Scientist: What surface of the ribonuclease VapC from Rhizobium does this nanobody cover?

The target sequence is MFYIDTSVLIAAGTIESRTEDAQKWLAEFASEAMAVSGWTITEFSSAIALKTRNGQIDPADRGKALAMFRELCSTTFELLSISRAHFIDAARMTDQFGIGLRAGNALHLAIAISSDATLITLDKGLAKACGIVGARHRLL

The starting nanobody is EVQLVESGGGLVQPGRSLTLSCAASGFTSRLNWVGWYRQAPGKQRELVAAIIFTMTLSADSVKGRFTISRDNAKNSIYLQMNSLRPEDTALYYCAAIVAGSDDDYWGQGTQVTVSS

Predicted complex (target, then binder):
């Protein structure tokens, strides 16, 4: 099972330098079990709203990105539950020296580990943290 | 195995419109990504427009002028090109990705030439 972090979905749903890579990965692996979480929903909406406020995308592009994500969640992604244990485990990993995780990325990592998933990311810091803790991952 | 065959290219005047077609054989619901690329002489091939699942994206250089669509009943992918400019002159390729395959599938290309 793959756990897809928000960075991949933002790249696939908006025009960025990594858009083609993200889209092709999702298309190639769409027959595999793929998961996101409620945190992914919040982060995606927040990131798209920021891109719109900053003028990086227009309201029509925002609408397309939100519609794509909604469809993937209804047809393709499993939506993983988030528990109190996930937050506690994320905090413990953030407490470790040398890991360099921000709270949102630490939560993604905790969810991926507890679900025995391979974490898929475009975030280099998250990929580095996966290597440190021995979590299965792929940096696209 | 998916095979892609482009058609609809030709010589057109600036400001006119053209529709490219891509016929897919072996095409199934597993084509989660389809796209149009173009390559001008001496240039690298570039993505023009794509469909990922149900969402469409277009390159900034053609945004608002070119529209990609697909008709699953006809196993066809289209590129509607409006307000054509001389810089749109290129060989246009249809491409697709099959779920579970490392390989991209490509058509042979169809030439579009925009000149007075």
């Amino acid at each position: 099972m793959f756990y897809i972090d928000t960075s991949v979905l933002i790249a696939a749903g908006t025009i960025e330098s990594r858009t083609e890579d993200a889209q092709k990965w999702l298309a190639e692996f769409a027959s595999e079990a793929m998961a996101v979480s409620g945190w992914t929903i919040t982060e995606f909406s927040s990131a798209i709203a920021l891109k719109t406020r900053n003028g990086q995308i227009d309201p029509a592009d925002r609408g397309k990105a939100l519609a794509m994500f909604r469809e993937l969640c209804s047809t393709t992604f499993e939506l993983l539950s988030i528990s109190r244990a996930h937050f506690i485990d994320a905090a413990r990993m953030t407490d470790q020296f040398g890991i360099g995780l921000r709270a949102g990325n630490a939560l993604h990592l905790a969810i991926a580990i507890s679900s025995d998933a391979t974490l898929i990311t475009l975030d280099k810091g998250l990929a580095k943290a996966c290597g440190i803790v021995g979590a299965r991952h792929r940096l696209l | 195995e998916v095979q892609l065959v482009e058609s609809g290219g030709g010589l057109v005047q600036p400001g006119r419109s053209l529709t490219l077609s891509c016929a897919a054989s072996g095409f199934t619901s597993r084509l989660n990504w389809v796209g149009w690329y173009r390559q001008a002489p001496g240039k690298q091939r570039e993505l023009v427009a794509a469909i990922i699942f149900t969402m469409t994206l277009s390159a900034d250089s053609v945004k608002g002028r070119f529209t990609i669509s697909r008709d699953n009943a006809k196993n066809s992918i289209y590129l509607q090109m409006n307000s054509l400019r001389p810089e749109d002159t290129a060989l246009y390729y249809c491409a697709a990705i099959v779920a579970g395959s490392d390989d991209d599938y490509w058509g042979q290309g169809t030439q579009v030439t925009v000149s007075s």

Colleague: A mostly helical patch. One stretch of the target presents Glu20, Gln23, Lys24, Ala27 and Glu28, and another presents Asp61, Lys64, Met68 and Leu72. Numbering is sequential along each chain, without an antibody scheme. All structures and outcomes here are computed predictions, plausible but unconfirmed by measurement.

Scientist: The first trial changes serine 101 to arginine in the binder's CDR3, where the serine grazes target Glu28. Would that tighten or loosen the grip?

Colleague: Loosen it greatly, the predictions say. No reliable binding pose emerges, so contacts cannot explain why a positive charge near a glutamate fares so poorly.

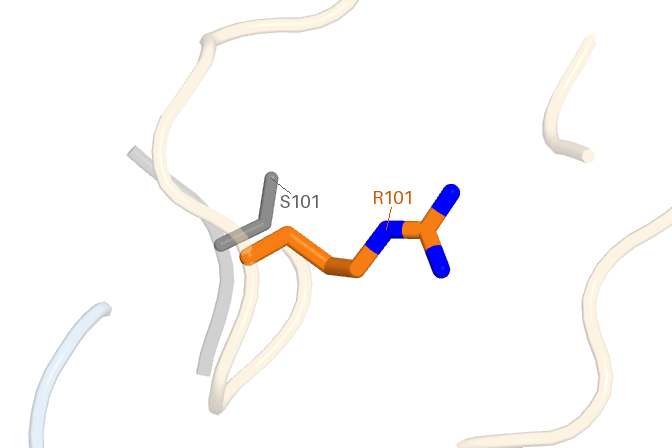
Serine 101 to arginine, old side chain gray and new orange, with no target residue (blue in other close-ups) near enough to draw. These views use one predicted model apiece and draw its polar contacts as dashes; the description keeps to bonds found in a majority of the models.

Scientist: Binder Gly100 makes a backbone-to-backbone hydrogen bond with target Glu28. Does glycine 100 to histidine compromise binding relative to the parent sequence, our best so far?

Colleague: Yes, predicted binding suffers badly, and the nanobody's placement becomes uncertain. The loop may need a backbone shape that only glycine adopts easily.

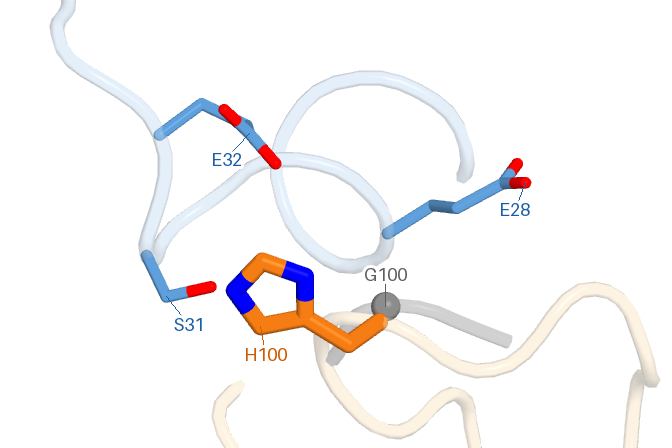
Glycine 100 to histidine, with target Glu28, Ser31 and Glu32.

Scientist: In CDR2, Met55 rests against target Gly13, Lys64 and Met68. Would changing methionine 55 to leucine make binding weaker or stronger?

Colleague: Stronger, as modelled, and this becomes the parent sequence. Leucine keeps the same partners, while binder Leu57 gains contact with target Thr14. Being less flexible, leucine may fill the site with less freedom to lose.

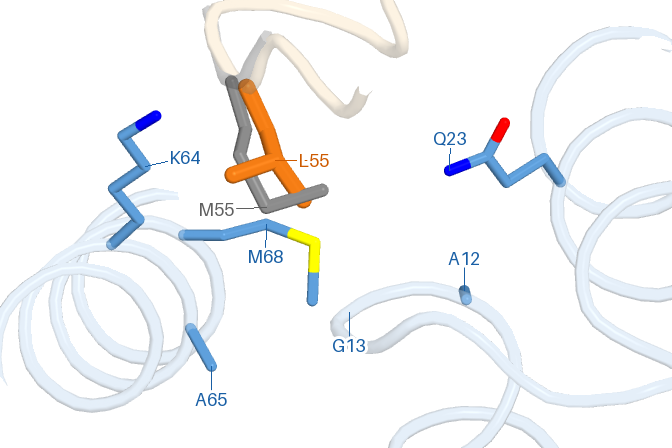
Methionine 55 to leucine, with target Gly13, Lys64 and Met68.

Scientist: Trp33 in CDR1 hydrogen-bonds to target Gln23 and lies across Gln23, Lys24 and Ala27. Choose one label for tryptophan 33 to arginine: beneficial, detrimental or neutral.

Colleague: Detrimental, by a large predicted margin, with no dependable pose. A flexible cation probably replaces a flat ring poorly, especially beside the target's positive Lys24.

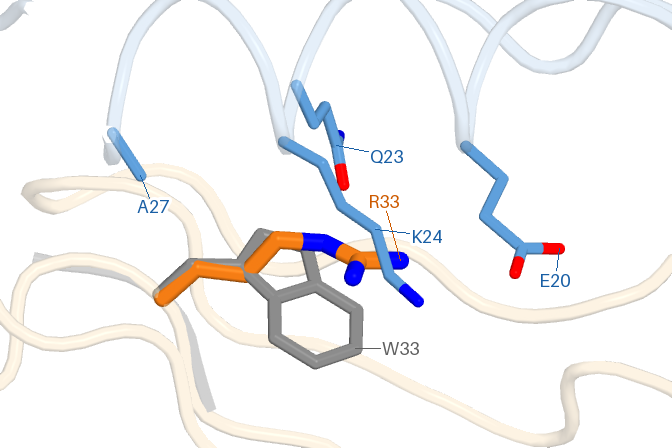
Tryptophan 33 to arginine, overlaid on the parent's pose, with target Gln23, Lys24 and Ala27.

Scientist: Back at the backbone bond to target Glu28, is the binder mutation glycine 100 to valine a gain or a loss, in your view?

Colleague: Seemingly a heavy loss in computed binding. The complex cannot be placed reliably, but branched valine plausibly restricts a backbone that needs freedom.

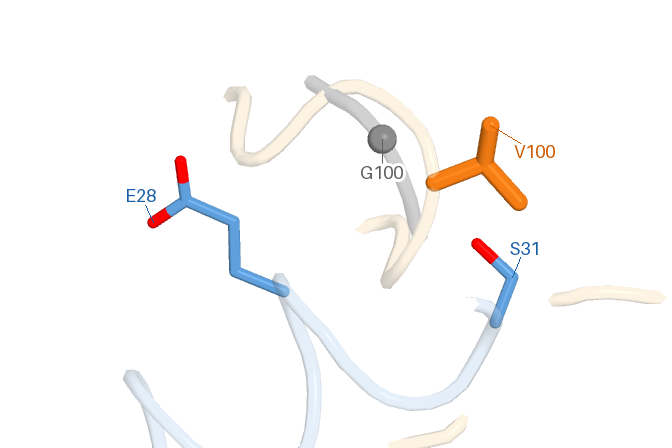
Glycine 100 to valine, overlaid on the parent's pose, with target Glu28 and Ser31.

Scientist: Binder Thr54 hydrogen-bonds to target Glu71. Would threonine 54 to isoleucine tighten or loosen the grip?

Colleague: It is expected to loosen it sharply. Isoleucine meets target Ala67, Met68 and Glu71, but the hydrogen bond disappears. Added nonpolar contact apparently cannot replace a hydroxyl beside that carboxylate.

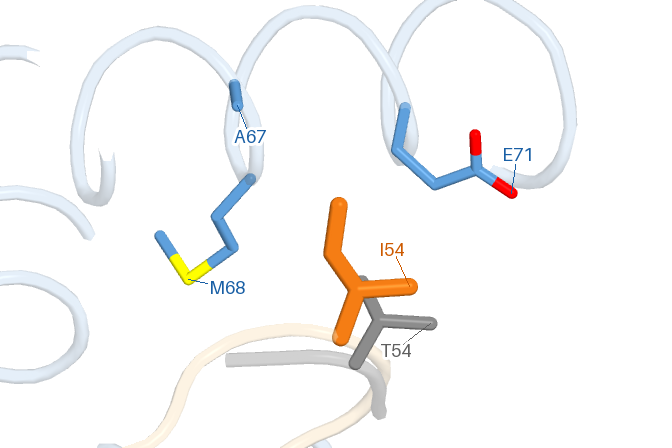
Threonine 54 to isoleucine, with target Ala67, Met68 and Glu71.

Scientist: Does glycine 100 to tyrosine, again at the binder's backbone link to target Glu28, compromise binding?

Colleague: Yes, severely in the predictions, leaving no trustworthy pose. Histidine, valine and tyrosine differ chemically yet fare alike, suggesting a need for glycine's small size or flexibility.

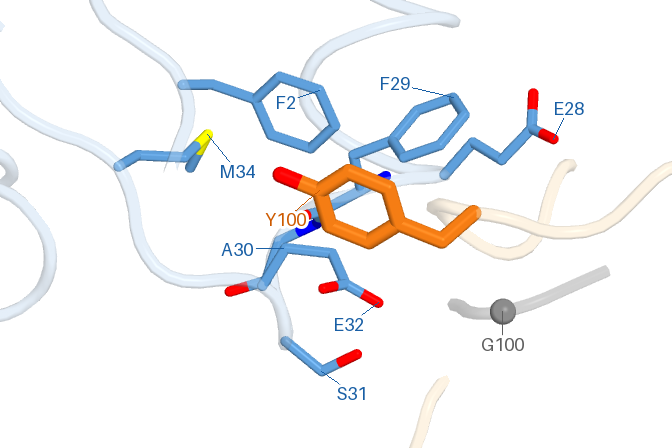
Glycine 100 to tyrosine, overlaid on the parent's pose, with target Phe2, Glu28 through Glu32, and Met34.

Scientist: Ile97 in CDR3 sits against target Lys24, Ala27 and Glu28. Would the isoleucine 97 to leucine variant bind more weakly or more strongly?

Colleague: Much more weakly, by prediction, and no convincing arrangement emerges. The two are isomers, so the position of the branch probably matters, for fitting the helix or supporting the loop.

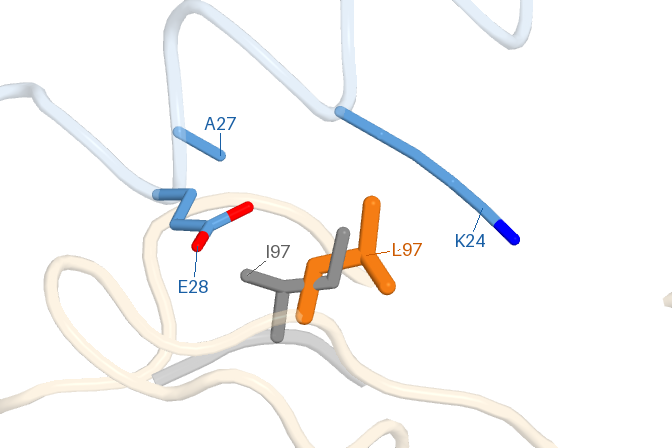
Isoleucine 97 to leucine, overlaid on the parent's pose, with target Lys24, Ala27 and Glu28.

Scientist: Return to binder Thr54, the hydrogen-bond partner of target Glu71. Is threonine 54 to alanine beneficial, detrimental or neutral?

Colleague: Detrimental, as computed. Alanine keeps no lasting contact with the target. Both replacements lack the hydroxyl, a likely shared cause, and isoleucine's bulk may explain its larger penalty.

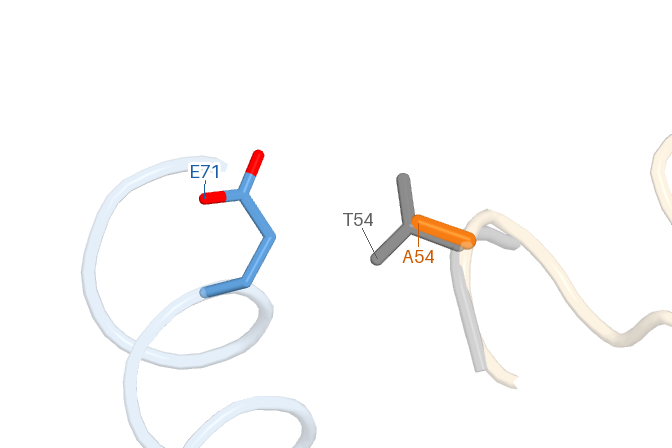
Threonine 54 to alanine, with target Glu71.

Scientist: Ile52 in CDR2 leans on target Gln23 and Ala27. Is isoleucine 52 to leucine a gain or a loss?

Colleague: A predicted gain, so it joins Leu55 in the parent sequence. Leucine touches the same residues. Binder Asn32 gains a hydrogen bond to the backbone of target Ala27, while binder Phe53 leaves target Leu26. Moving the branch may let neighbouring loops settle better. The same swap fares badly at position 97, so its value depends on the surroundings.

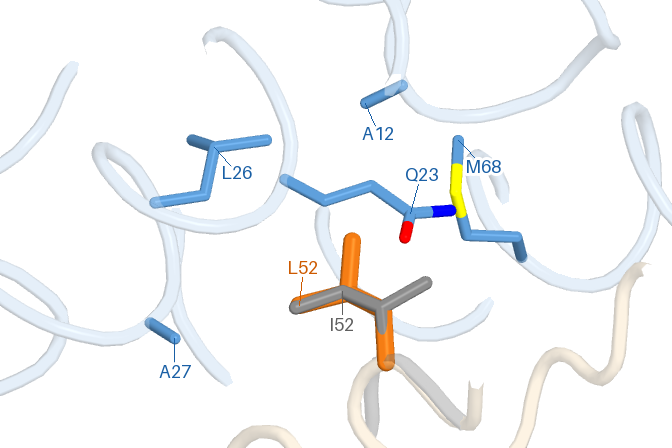
Isoleucine 52 to leucine, with target Gln23, Leu26 and Ala27.

Scientist: Binder Ala59 only brushes Ile15, in a target loop. Would alanine 59 to tyrosine tighten or loosen the grip?

Colleague: Tighten it, according to the predictions, and the mutation is carried forward. Tyrosine lies against Ile15, probably covering hydrophobic surface that alanine's methyl group can hardly reach.

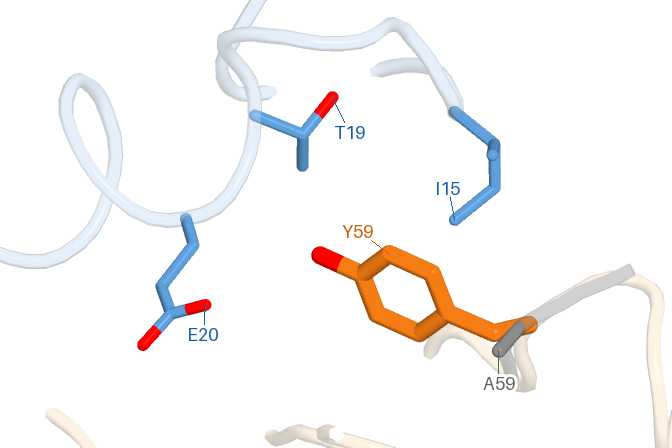
Alanine 59 to tyrosine, with target Ile15, Thr19 and Glu20.

Scientist: Binder Trp33 still spans target Gln23, Lys24 and Ala27, hydrogen-bonding to Gln23. Does tryptophan 33 to tyrosine compromise binding?

Colleague: No, its modelled binding roughly matches the parent sequence, which keeps tryptophan. Tyrosine covers Gln23 and Lys24 without the hydrogen bond or the Ala27 contact, and binder Phe53 regains target Leu26. Given the arginine result, an aromatic face seems more important than that bond.

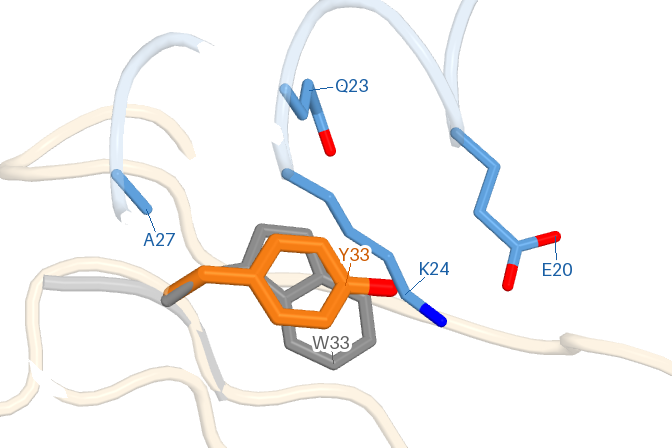
Tryptophan 33 to tyrosine, with target Gln23, Lys24 and Ala27.

Scientist: Asp102 in CDR3 makes only glancing contact with target Glu28, another acid. Would aspartate 102 to histidine make binding weaker or stronger?

Colleague: Probably neither; the predictions are roughly equal, and aspartate stays. Histidine hydrogen-bonds to Glu28, but that may merely replace bonds to water.

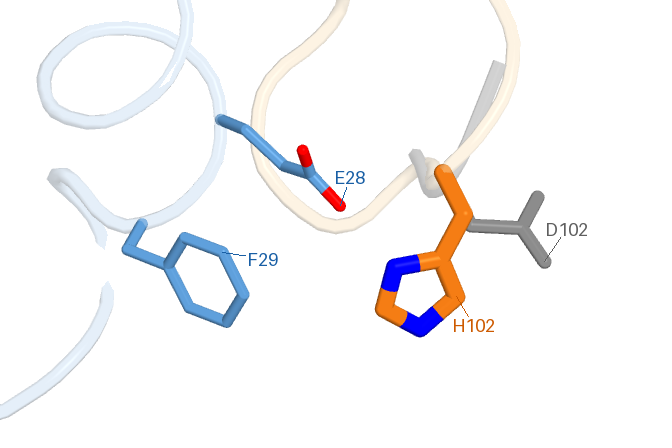
Aspartate 102 to histidine, with target Glu28 and Phe29.

Scientist: Binder Leu52 contacts target Gln23 and Ala27. Which label fits leucine 52 to threonine: beneficial, detrimental or neutral?

Colleague: Detrimental to expected binding. Threonine touches and hydrogen-bonds to Gln23 but loses Ala27. That target alanine also loses its bond with binder Asn32 and its contact with Trp33. Binder Lys63 loses its salt bridge to target Asp58, although binder Phe53 regains target Leu26. A larger nonpolar side chain seems to seat this region better.

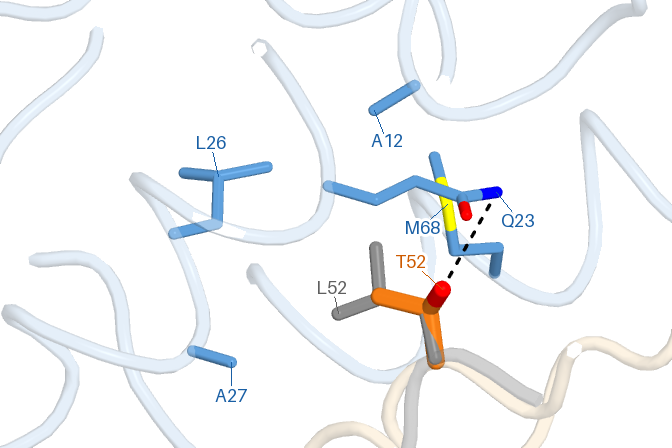
Leucine 52 to threonine, with target Gln23, Leu26 and Ala27.

Scientist: Binder Ser58 scarcely reaches target Ile15. Is serine 58 to lysine a gain or a loss?

Colleague: Seemingly a loss in predicted affinity. Lysine also just skims Ile15. Binder Leu57 gains contact with target Gly13, but binder Lys63 loses its salt bridges to target Asp58 and Asp61, which may be the real cost.

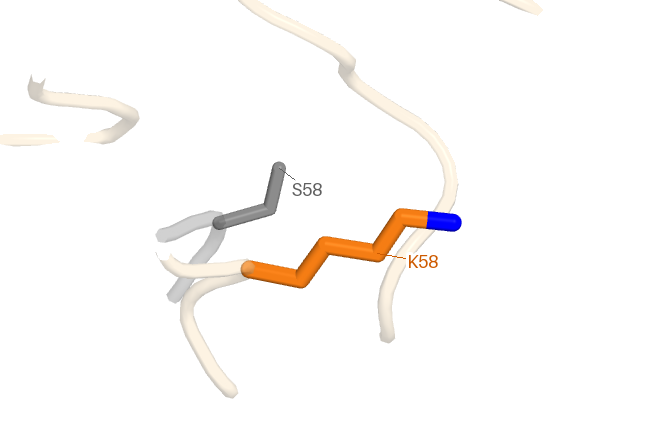
Serine 58 to lysine, with no target residue near enough to draw.

Scientist: Which design comes out best overall?

Colleague: The one combining methionine 55 to leucine, isoleucine 52 to leucine and alanine 59 to tyrosine. It is predicted to bind far better than the start, with a confidently modelled interface.

Its sequence is EVQLVESGGGLVQPGRSLTLSCAASGFTSRLNWVGWYRQAPGKQRELVAAILFTLTLSYDSVKGRFTISRDNAKNSIYLQMNSLRPEDTALYYCAAIVAGSDDDYWGQGTQVTVSS

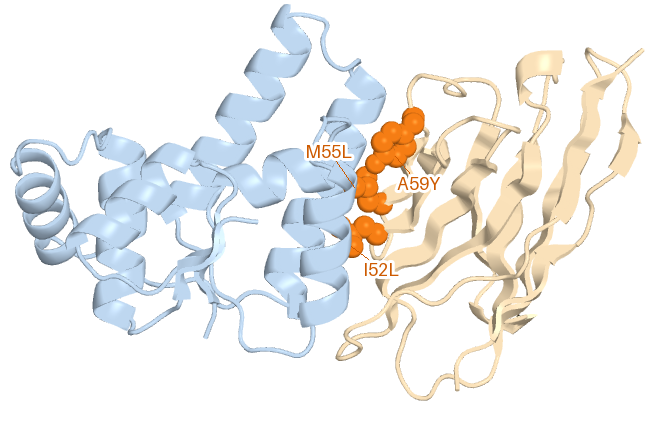
The final complex, target pale blue and binder pale orange, with side chains that differ from the start as orange spheres.

Scientist: What does this target want from a binder?

Colleague: The predictions favor closely fitted side chains along the target helix from Gln23 to Glu28: an aromatic at binder position 33, leucine at 52 and isoleucine at 97. Nearby, binder Asn32 and Gly100 hydrogen-bond to the target's backbone. Hydrophobic coverage continues with binder Phe53 on target Ala30 and Leu72, Leu55 on Gly13, Lys64 and Met68, and Tyr59 on Ile15.

Polar support comes from positions not varied here: binder Tyr37 hydrogen-bonds to target Glu20 and Lys24, binder Asp104 pairs with Lys24, and binder Lys63 with target Asp58 and Asp61. Threonine is favored at binder position 54, although its bond to Glu71 is not evident in the final complex.

In the binder, the predictions argue against replacing Gly100, putting arginine at 33 or 101 or lysine at 58, and making position 52 small and polar. An added hydrogen bond or contact is not enough by itself to improve predicted binding.